# Mutational analysis of a nanobody designed against a protein adenylyltransferase

The target is a protein adenylyltransferase, or possibly one domain of it. The site is a largely helical surface where a hydrophobic patch adjoins several acidic side chains.

Target sequence: MSVYNQVQKNRDRILEIAAEHGAYKIKLFGSVVRGEDKSDSDIDFLVEFEQNRSLIDHIALKQDLEDLLGHEVDVVTEGSLHRYIKENVQKEAVSL

Starting nanobody (VHH): EVQLLESGGGEVQPGGSLRLSCAASGFISDRSIMSWYRQAPGKQREWVSVIDSRGKTYYAESVKGRFTISRDNAKNTLYLQMSSLRAEDTAVYYCARYDPGRPSTRGISWGQGTLVTVKP

None of these binders has been made or assayed, and all structures and binding effects are computed. Numbering runs sequentially along each chain, without an antibody scheme.

The target's patch comprises Leu55, Ile56, Ile59 and Ala60, followed along the helix by Gln63, Asp64, Glu66 and Asp67. A second helical stretch contributes Arg13, Glu16, Glu20 and His21. All mutations are in the nanobody. Each mutant is built from and compared with the reference, the best design so far, which is initially the starting sequence.

## 1. Arg54Tyr/Pro100Val/Thr105Gly

It would seem that Arg54Tyr/Pro100Val/Thr105Gly leaves predicted affinity much higher. In CDR2, Arg54 forms salt bridges with target Glu66 and Glu72 but lies near the like charge of Lys62. Tyrosine instead hydrogen-bonds to Glu66 and rests against Gln63.

In CDR3, Val100 meets target Gln63, which proline only grazes. The backbones of Gly105 and Gly101 gain hydrogen bonds to target Glu20 and Asp64, respectively, while that of Arg31 loses one to Gln63. Removing proline and adding glycine may let the loop settle against the acidic surface, although no single mutation can be credited. This mutant becomes the reference.

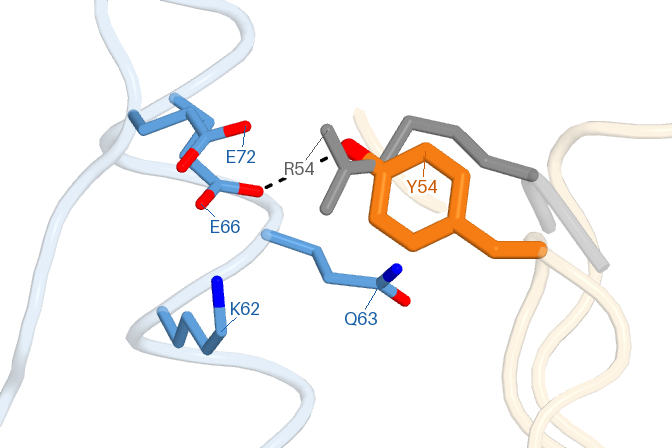
Arg54Tyr, with the old side chain in gray, the new in orange, and target Lys62, Gln63, Glu66 and Glu72 in blue. Throughout, dashed lines are the polar contacts of just the one model drawn; some don't hold up in repeat predictions, and the text doesn't count them.

## 2. Arg31Tyr/Ser53Arg/Gly107Arg

Our reading of Arg31Tyr/Ser53Arg/Gly107Arg is a probable large loss of modelled affinity. In the reference, Arg31 in CDR1 pairs with target Asp67, Ser53 hydrogen-bonds to target Gln63, and Gly107 has no lasting contact. The mutant cannot be placed reliably, so loss of those polar interactions is only a plausible cause.

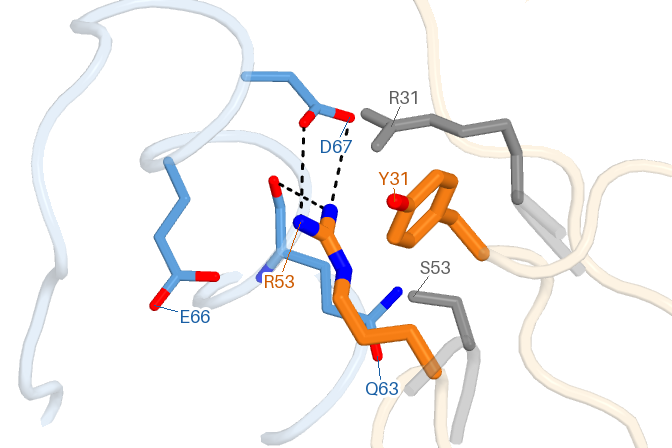
Ser53Arg and Arg31Tyr with target Gln63, Glu66 and Asp67.

## 3. Val100Lys/Ser104Arg

The prediction classifies Val100Lys/Ser104Arg as affinity-reducing. Lys100 stays against target Gln63, hydrogen-bonds to its backbone and adds a salt bridge to Asp67. However, position 104 trades a hydrogen bond to target Glu16 for a positive charge near Arg13. Binder Tyr54, Tyr98 and Gly101 also lose hydrogen bonds. These costs apparently outweigh the new ion pair: even an acidic site has basic neighbours to consider.

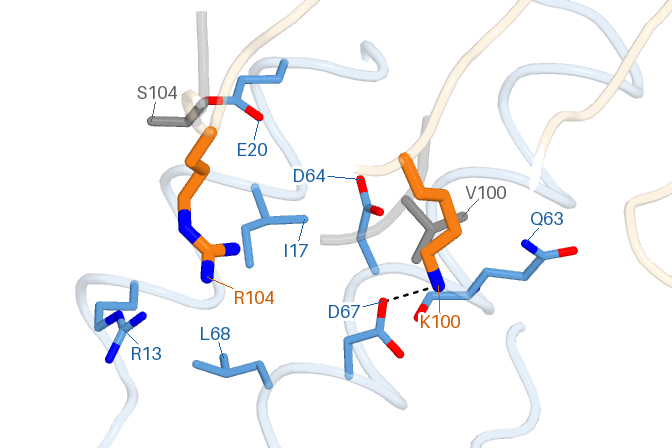
Ser104Arg and Val100Lys with target residues including Arg13, Glu20, Gln63 and Asp67.

## 4. Tyr54Arg/Val100Phe

What Tyr54Arg/Val100Phe produces is much weaker predicted binding. The restored Arg54 forms salt bridges with target Glu66 and Asp67 but lacks tyrosine's contact with Gln63. Phe100 reaches target Ala60 as well as Gln63. Elsewhere, packing is lost between binder Tyr98 and target Asp64, and between binder Ile108 and target Ile56. The larger ring may displace CDR3, but its effect cannot be separated from the reversion.

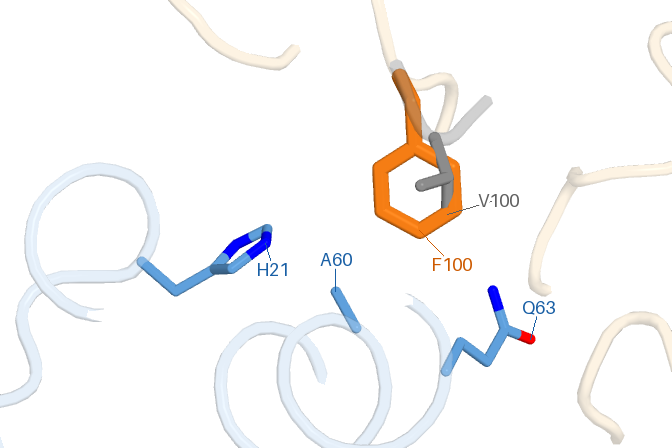
Val100Phe with target His21, Ala60 and Gln63, the old binder superimposed on the new pose.

## 5. Val100Lys/Gly105His/Gly107His

Val100Lys/Gly105His/Gly107His appears to leave computed affinity far lower. Lys100 again pairs with target Asp67, here in place of valine's contact with Gln63. Neither histidine engages the target steadily, and the backbone hydrogen bonds from positions 101 and 105 disappear. Glycine may permit a loop shape that histidine disfavors.

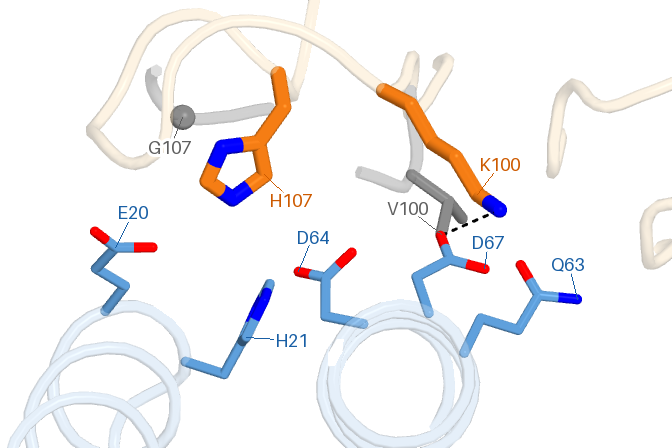
Val100Lys and Gly107His with target Glu20, His21, Gln63, Asp64 and Asp67.

## 6. Tyr98Phe/Arg106Ser

We read Tyr98Phe/Arg106Ser as a likely steep fall in predicted affinity. Tyr98 in CDR3 hydrogen-bonds to target His21 and Asp64. Phenylalanine fits against His21, Ile56 and Ala60 but has no hydroxyl for those bonds. Binder Tyr54 also loses its bond to Glu66, and Ile33 and Val100 lose packing, although Ser35 gains some. Because Arg106 only brushes target Glu20, the missing hydroxyl is the likelier cause, though it is not tested alone.

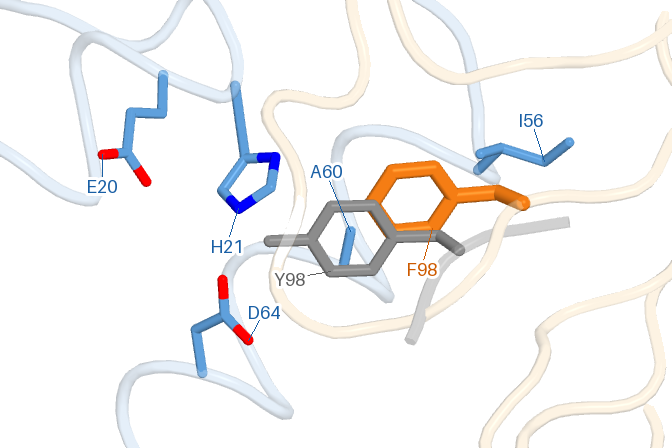
Tyr98Phe with target Glu20, His21, Ile56, Ala60 and Asp64.

## 7. Val50Ile/Tyr98Phe/Gly101Lys

Val50Ile/Tyr98Phe/Gly101Lys is classed, by prediction, as strongly affinity-reducing. In the reference, Val50 sits against target Leu55 and Ile59, while Tyr98 and the Gly101 backbone both bond to target Asp64. No dependable structure emerges for the mutant, but altering both partners of Asp64 could be costly.

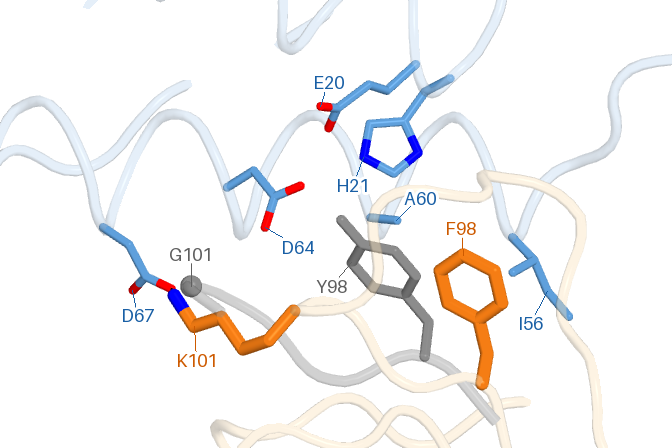
Tyr98Phe and Gly101Lys with target residues including His21, Asp64 and Asp67.

## 8. Asp52Ala/Gly55Asp/Arg106Gly

What Asp52Ala/Gly55Asp/Arg106Gly yields is far weaker modelled binding. Asp52 lies at the edge of contact with target Ile59 and Gln63, as Arg106 does with Glu20, and Gly55 has no steady partner. The mutant's placement is uncertain, and these marginal contacts do not explain the loss.

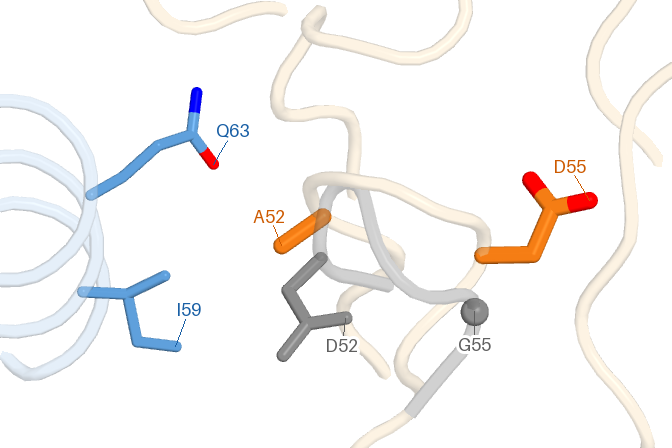
Asp52Ala and Gly55Asp with target Ile59 and Gln63.

## 9. Ile33Tyr/Arg106Lys

It would seem that Ile33Tyr/Arg106Lys leaves expected affinity much lower. Ile33 in CDR1 nestles among target Ile56, Ile59, Ala60 and Gln63, whereas the mutation at 106 conserves charge at a peripheral position. Tyrosine may be too large for this central spot, although there is no trustworthy mutant complex to confirm it.

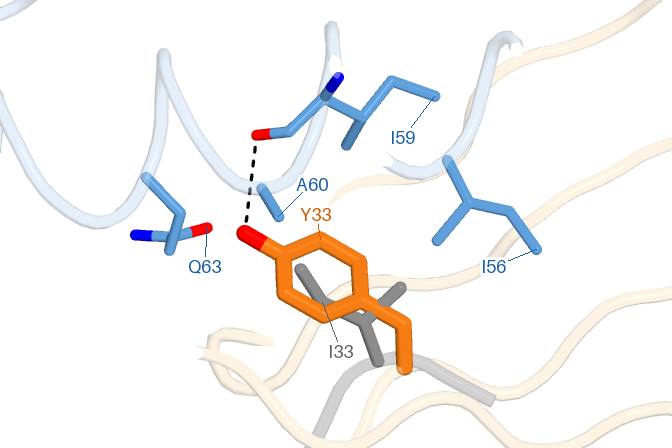
Ile33Tyr with target Ile56, Ile59, Ala60 and Gln63.

## 10. Asp52Ala/Tyr98His/Arg106Asn

Our assessment of Asp52Ala/Tyr98His/Arg106Asn is a probable large loss of computed affinity. His98 touches target Ile56 but keeps none of tyrosine's contacts with His21, Ala60 and Asp64. Asn106 gains a hydrogen bond to target Asp57, and Ala52 remains marginal.

The nanobody shifts, gaining contacts through Arg31, Val50 and Ser53, while Ile33 parts from target Ile59 and framework Tyr37 from target Ser54. This suggests that Tyr98 helps to hold the binder's orientation.

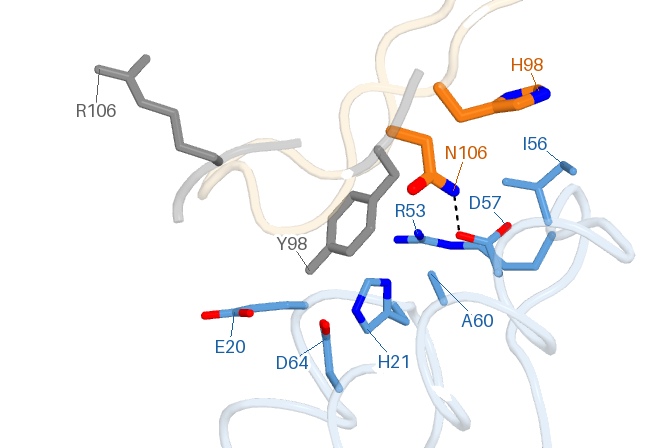
Tyr98His and Arg106Asn with target residues including His21, Ile56, Asp57 and Asp64.

## 11. Asp52Tyr/Ser53Gln/Tyr54Asp

The predicted classification of Asp52Tyr/Ser53Gln/Tyr54Asp is strongly affinity-reducing. It rewrites the CDR2 segment that hydrogen-bonds to target Gln63 and Glu66. The new contacts are unresolved, but Asp54 could be repelled by Glu66, and larger residues at 52 and 53 could crowd the helix.

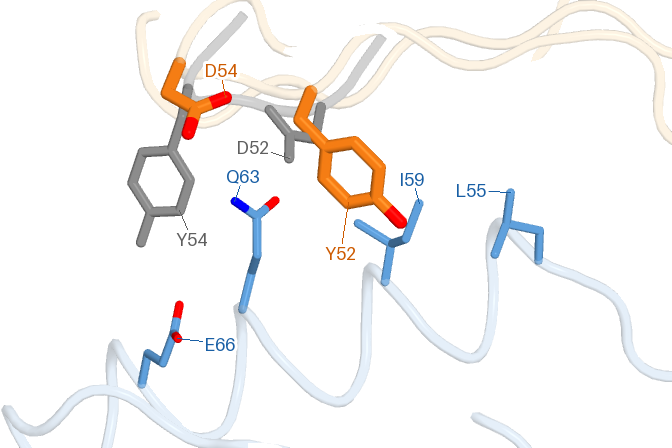
Asp52Tyr and Tyr54Asp with target Leu55, Ile59, Gln63 and Glu66, the mutant superimposed on the reference pose.

## 12. Val100Ile/Gly101Gln

What follows from Val100Ile/Gly101Gln is much weaker predicted binding. In the reference, Val100 lies against target Gln63 and Gly101 offers its backbone to Asp64. The mutant adopts no well-defined binding mode. Since valine to isoleucine is a modest change, suspicion falls on position 101, where a side chain may obstruct the backbone's approach.

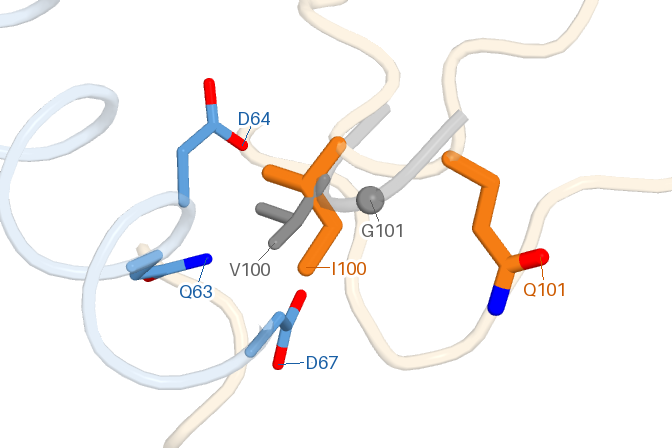
Val100Ile and Gly101Gln with target Gln63, Asp64 and Asp67.

## 13. Arg31Lys/Arg102Ala

Arg31Lys/Arg102Ala appears to leave predicted affinity higher. Lys31 preserves the salt bridge to target Asp67, which binder Val100 now also contacts. Arg102 has no steady partner, and its replacement just reaches target Arg13. Removing an unpaired positive charge near Arg13 may help, but the two mutations are not separated. Both are carried into the new reference.

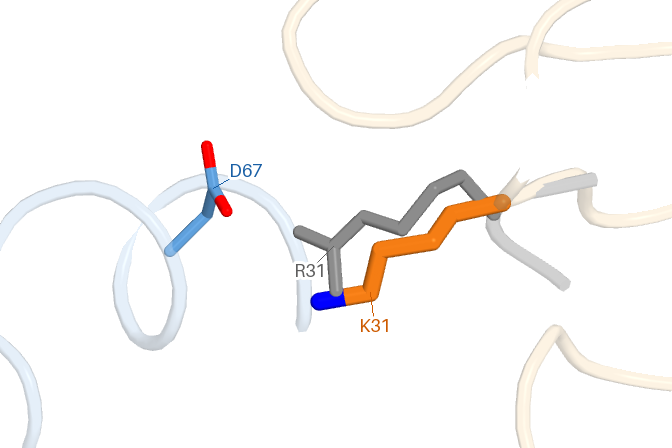
Arg31Lys with target Asp67.

## 14. Ser35Arg/Tyr98Pro/Ala102Leu

We interpret Ser35Arg/Tyr98Pro/Ala102Leu as a likely major loss of modelled affinity. Proline removes the ring and hydroxyl with which Tyr98 engages target His21, Ala60 and Asp64. Arg35 would add a bulky charge near target Ile56, and Leu102 enlarges a peripheral residue. Without a reliable complex, the contribution of each remains conjectural.

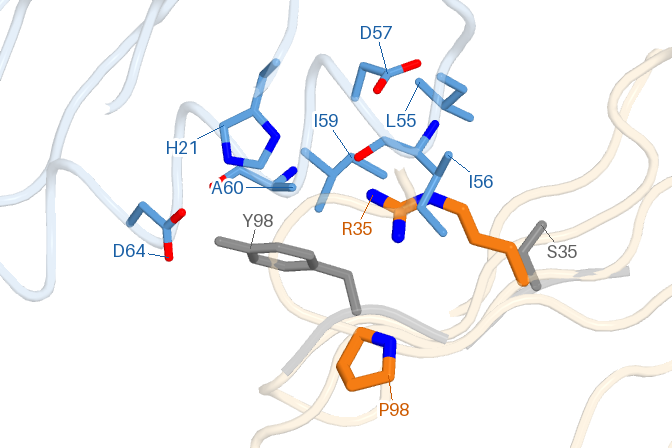
Tyr98Pro and Ser35Arg with target residues including His21, Ile56, Ala60 and Asp64, the mutant superimposed on the reference pose.

## 15. Ser53Glu/Gly101Asn/Ile108Met

Ser53Glu/Gly101Asn/Ile108Met is computed to be strongly affinity-reducing. All three original residues contribute: Ser53 bonds to target Gln63, Gly101 to Asp64, and Ile108 leans on Ile56. The mutant's geometry is uncertain, but an added carboxylate near an acidic helix and the loss of glycine are both plausible liabilities.

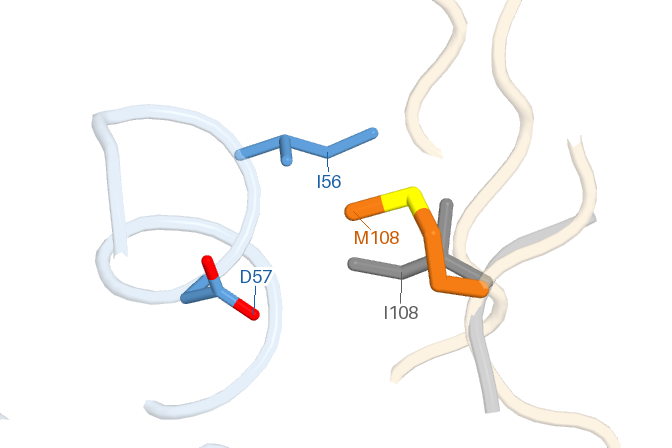
Ile108Met with target Ile56 and Asp57, the mutant superimposed on the reference pose.

## 16. Ile33Phe/Gly101Gln/Gly105Tyr

What Ile33Phe/Gly101Gln/Gly105Tyr produces is far weaker expected binding. It puts a ring where Ile33 fits the hydrophobic patch and replaces the glycines whose backbones bond to target Asp64 and Glu20. Excess bulk is a reasonable inference, though the mutant cannot be positioned with confidence.

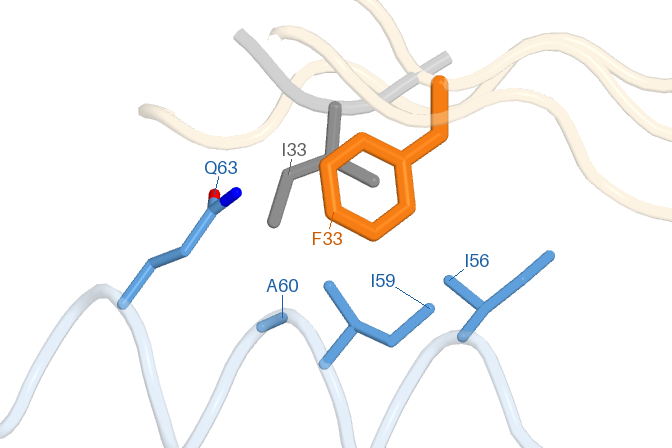
Ile33Phe with target Ile56, Ile59, Ala60 and Gln63.

## Final design

The best design is mutant 13, which carries Arg31Lys/Arg54Tyr/Pro100Val/Arg102Ala/Thr105Gly relative to the start. Its predicted binding is far better than the starting design's, and its interface is modelled with moderate confidence.

Final sequence: EVQLLESGGGEVQPGGSLRLSCAASGFISDKSIMSWYRQAPGKQREWVSVIDSYGKTYYAESVKGRFTISRDNAKNTLYLQMSSLRAEDTAVYYCARYDVGAPSGRGISWGQGTLVTVKP

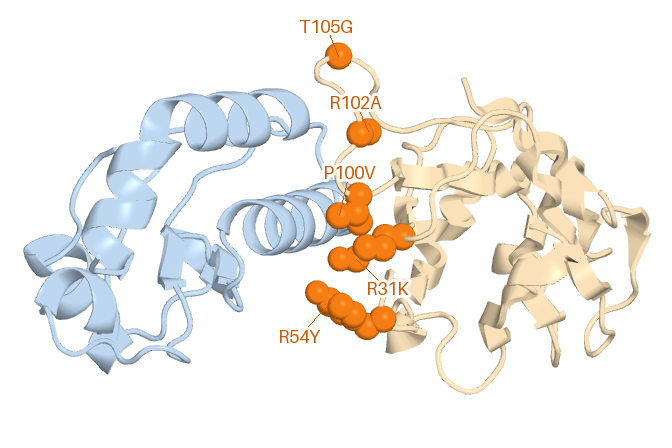
The final complex, with the target in pale blue, the binder in pale orange, and side chains that differ from the start as orange spheres.

## What the target wants from a binder

The predictions favor closely fitted hydrophobic cover for target Leu55, Ile56, Ile59 and Ala60. The binder supplies it through aliphatic Ile33, Val50 and Ile108 and aromatic Tyr37, Trp47 and Tyr58. Tyrosine suits position 98, where the ring meets target His21 and Ala60 and the hydroxyl can bond to Asp64.

Around this core, they favor specific polar partners: a basic residue at 31 for target Asp67, serine at 53 for Gln63, tyrosine at 54 for Gln63 and Glu66, and serine at 104 for Glu16 and Glu20. CDR3 fares best with compact residues, namely valine at 100, alanine at 102, and glycines at 101 and 105 that present backbone to target Asp64 and Glu20.

Because every mutant combines changes, individual preferences are inferred. The predictions nonetheless argue against aromatic bulk at 33, replacing Tyr98, Gly101 or Gly105, placing positive charge near target Arg13, and gaining salt bridges at the expense of existing packing and hydrogen bonds.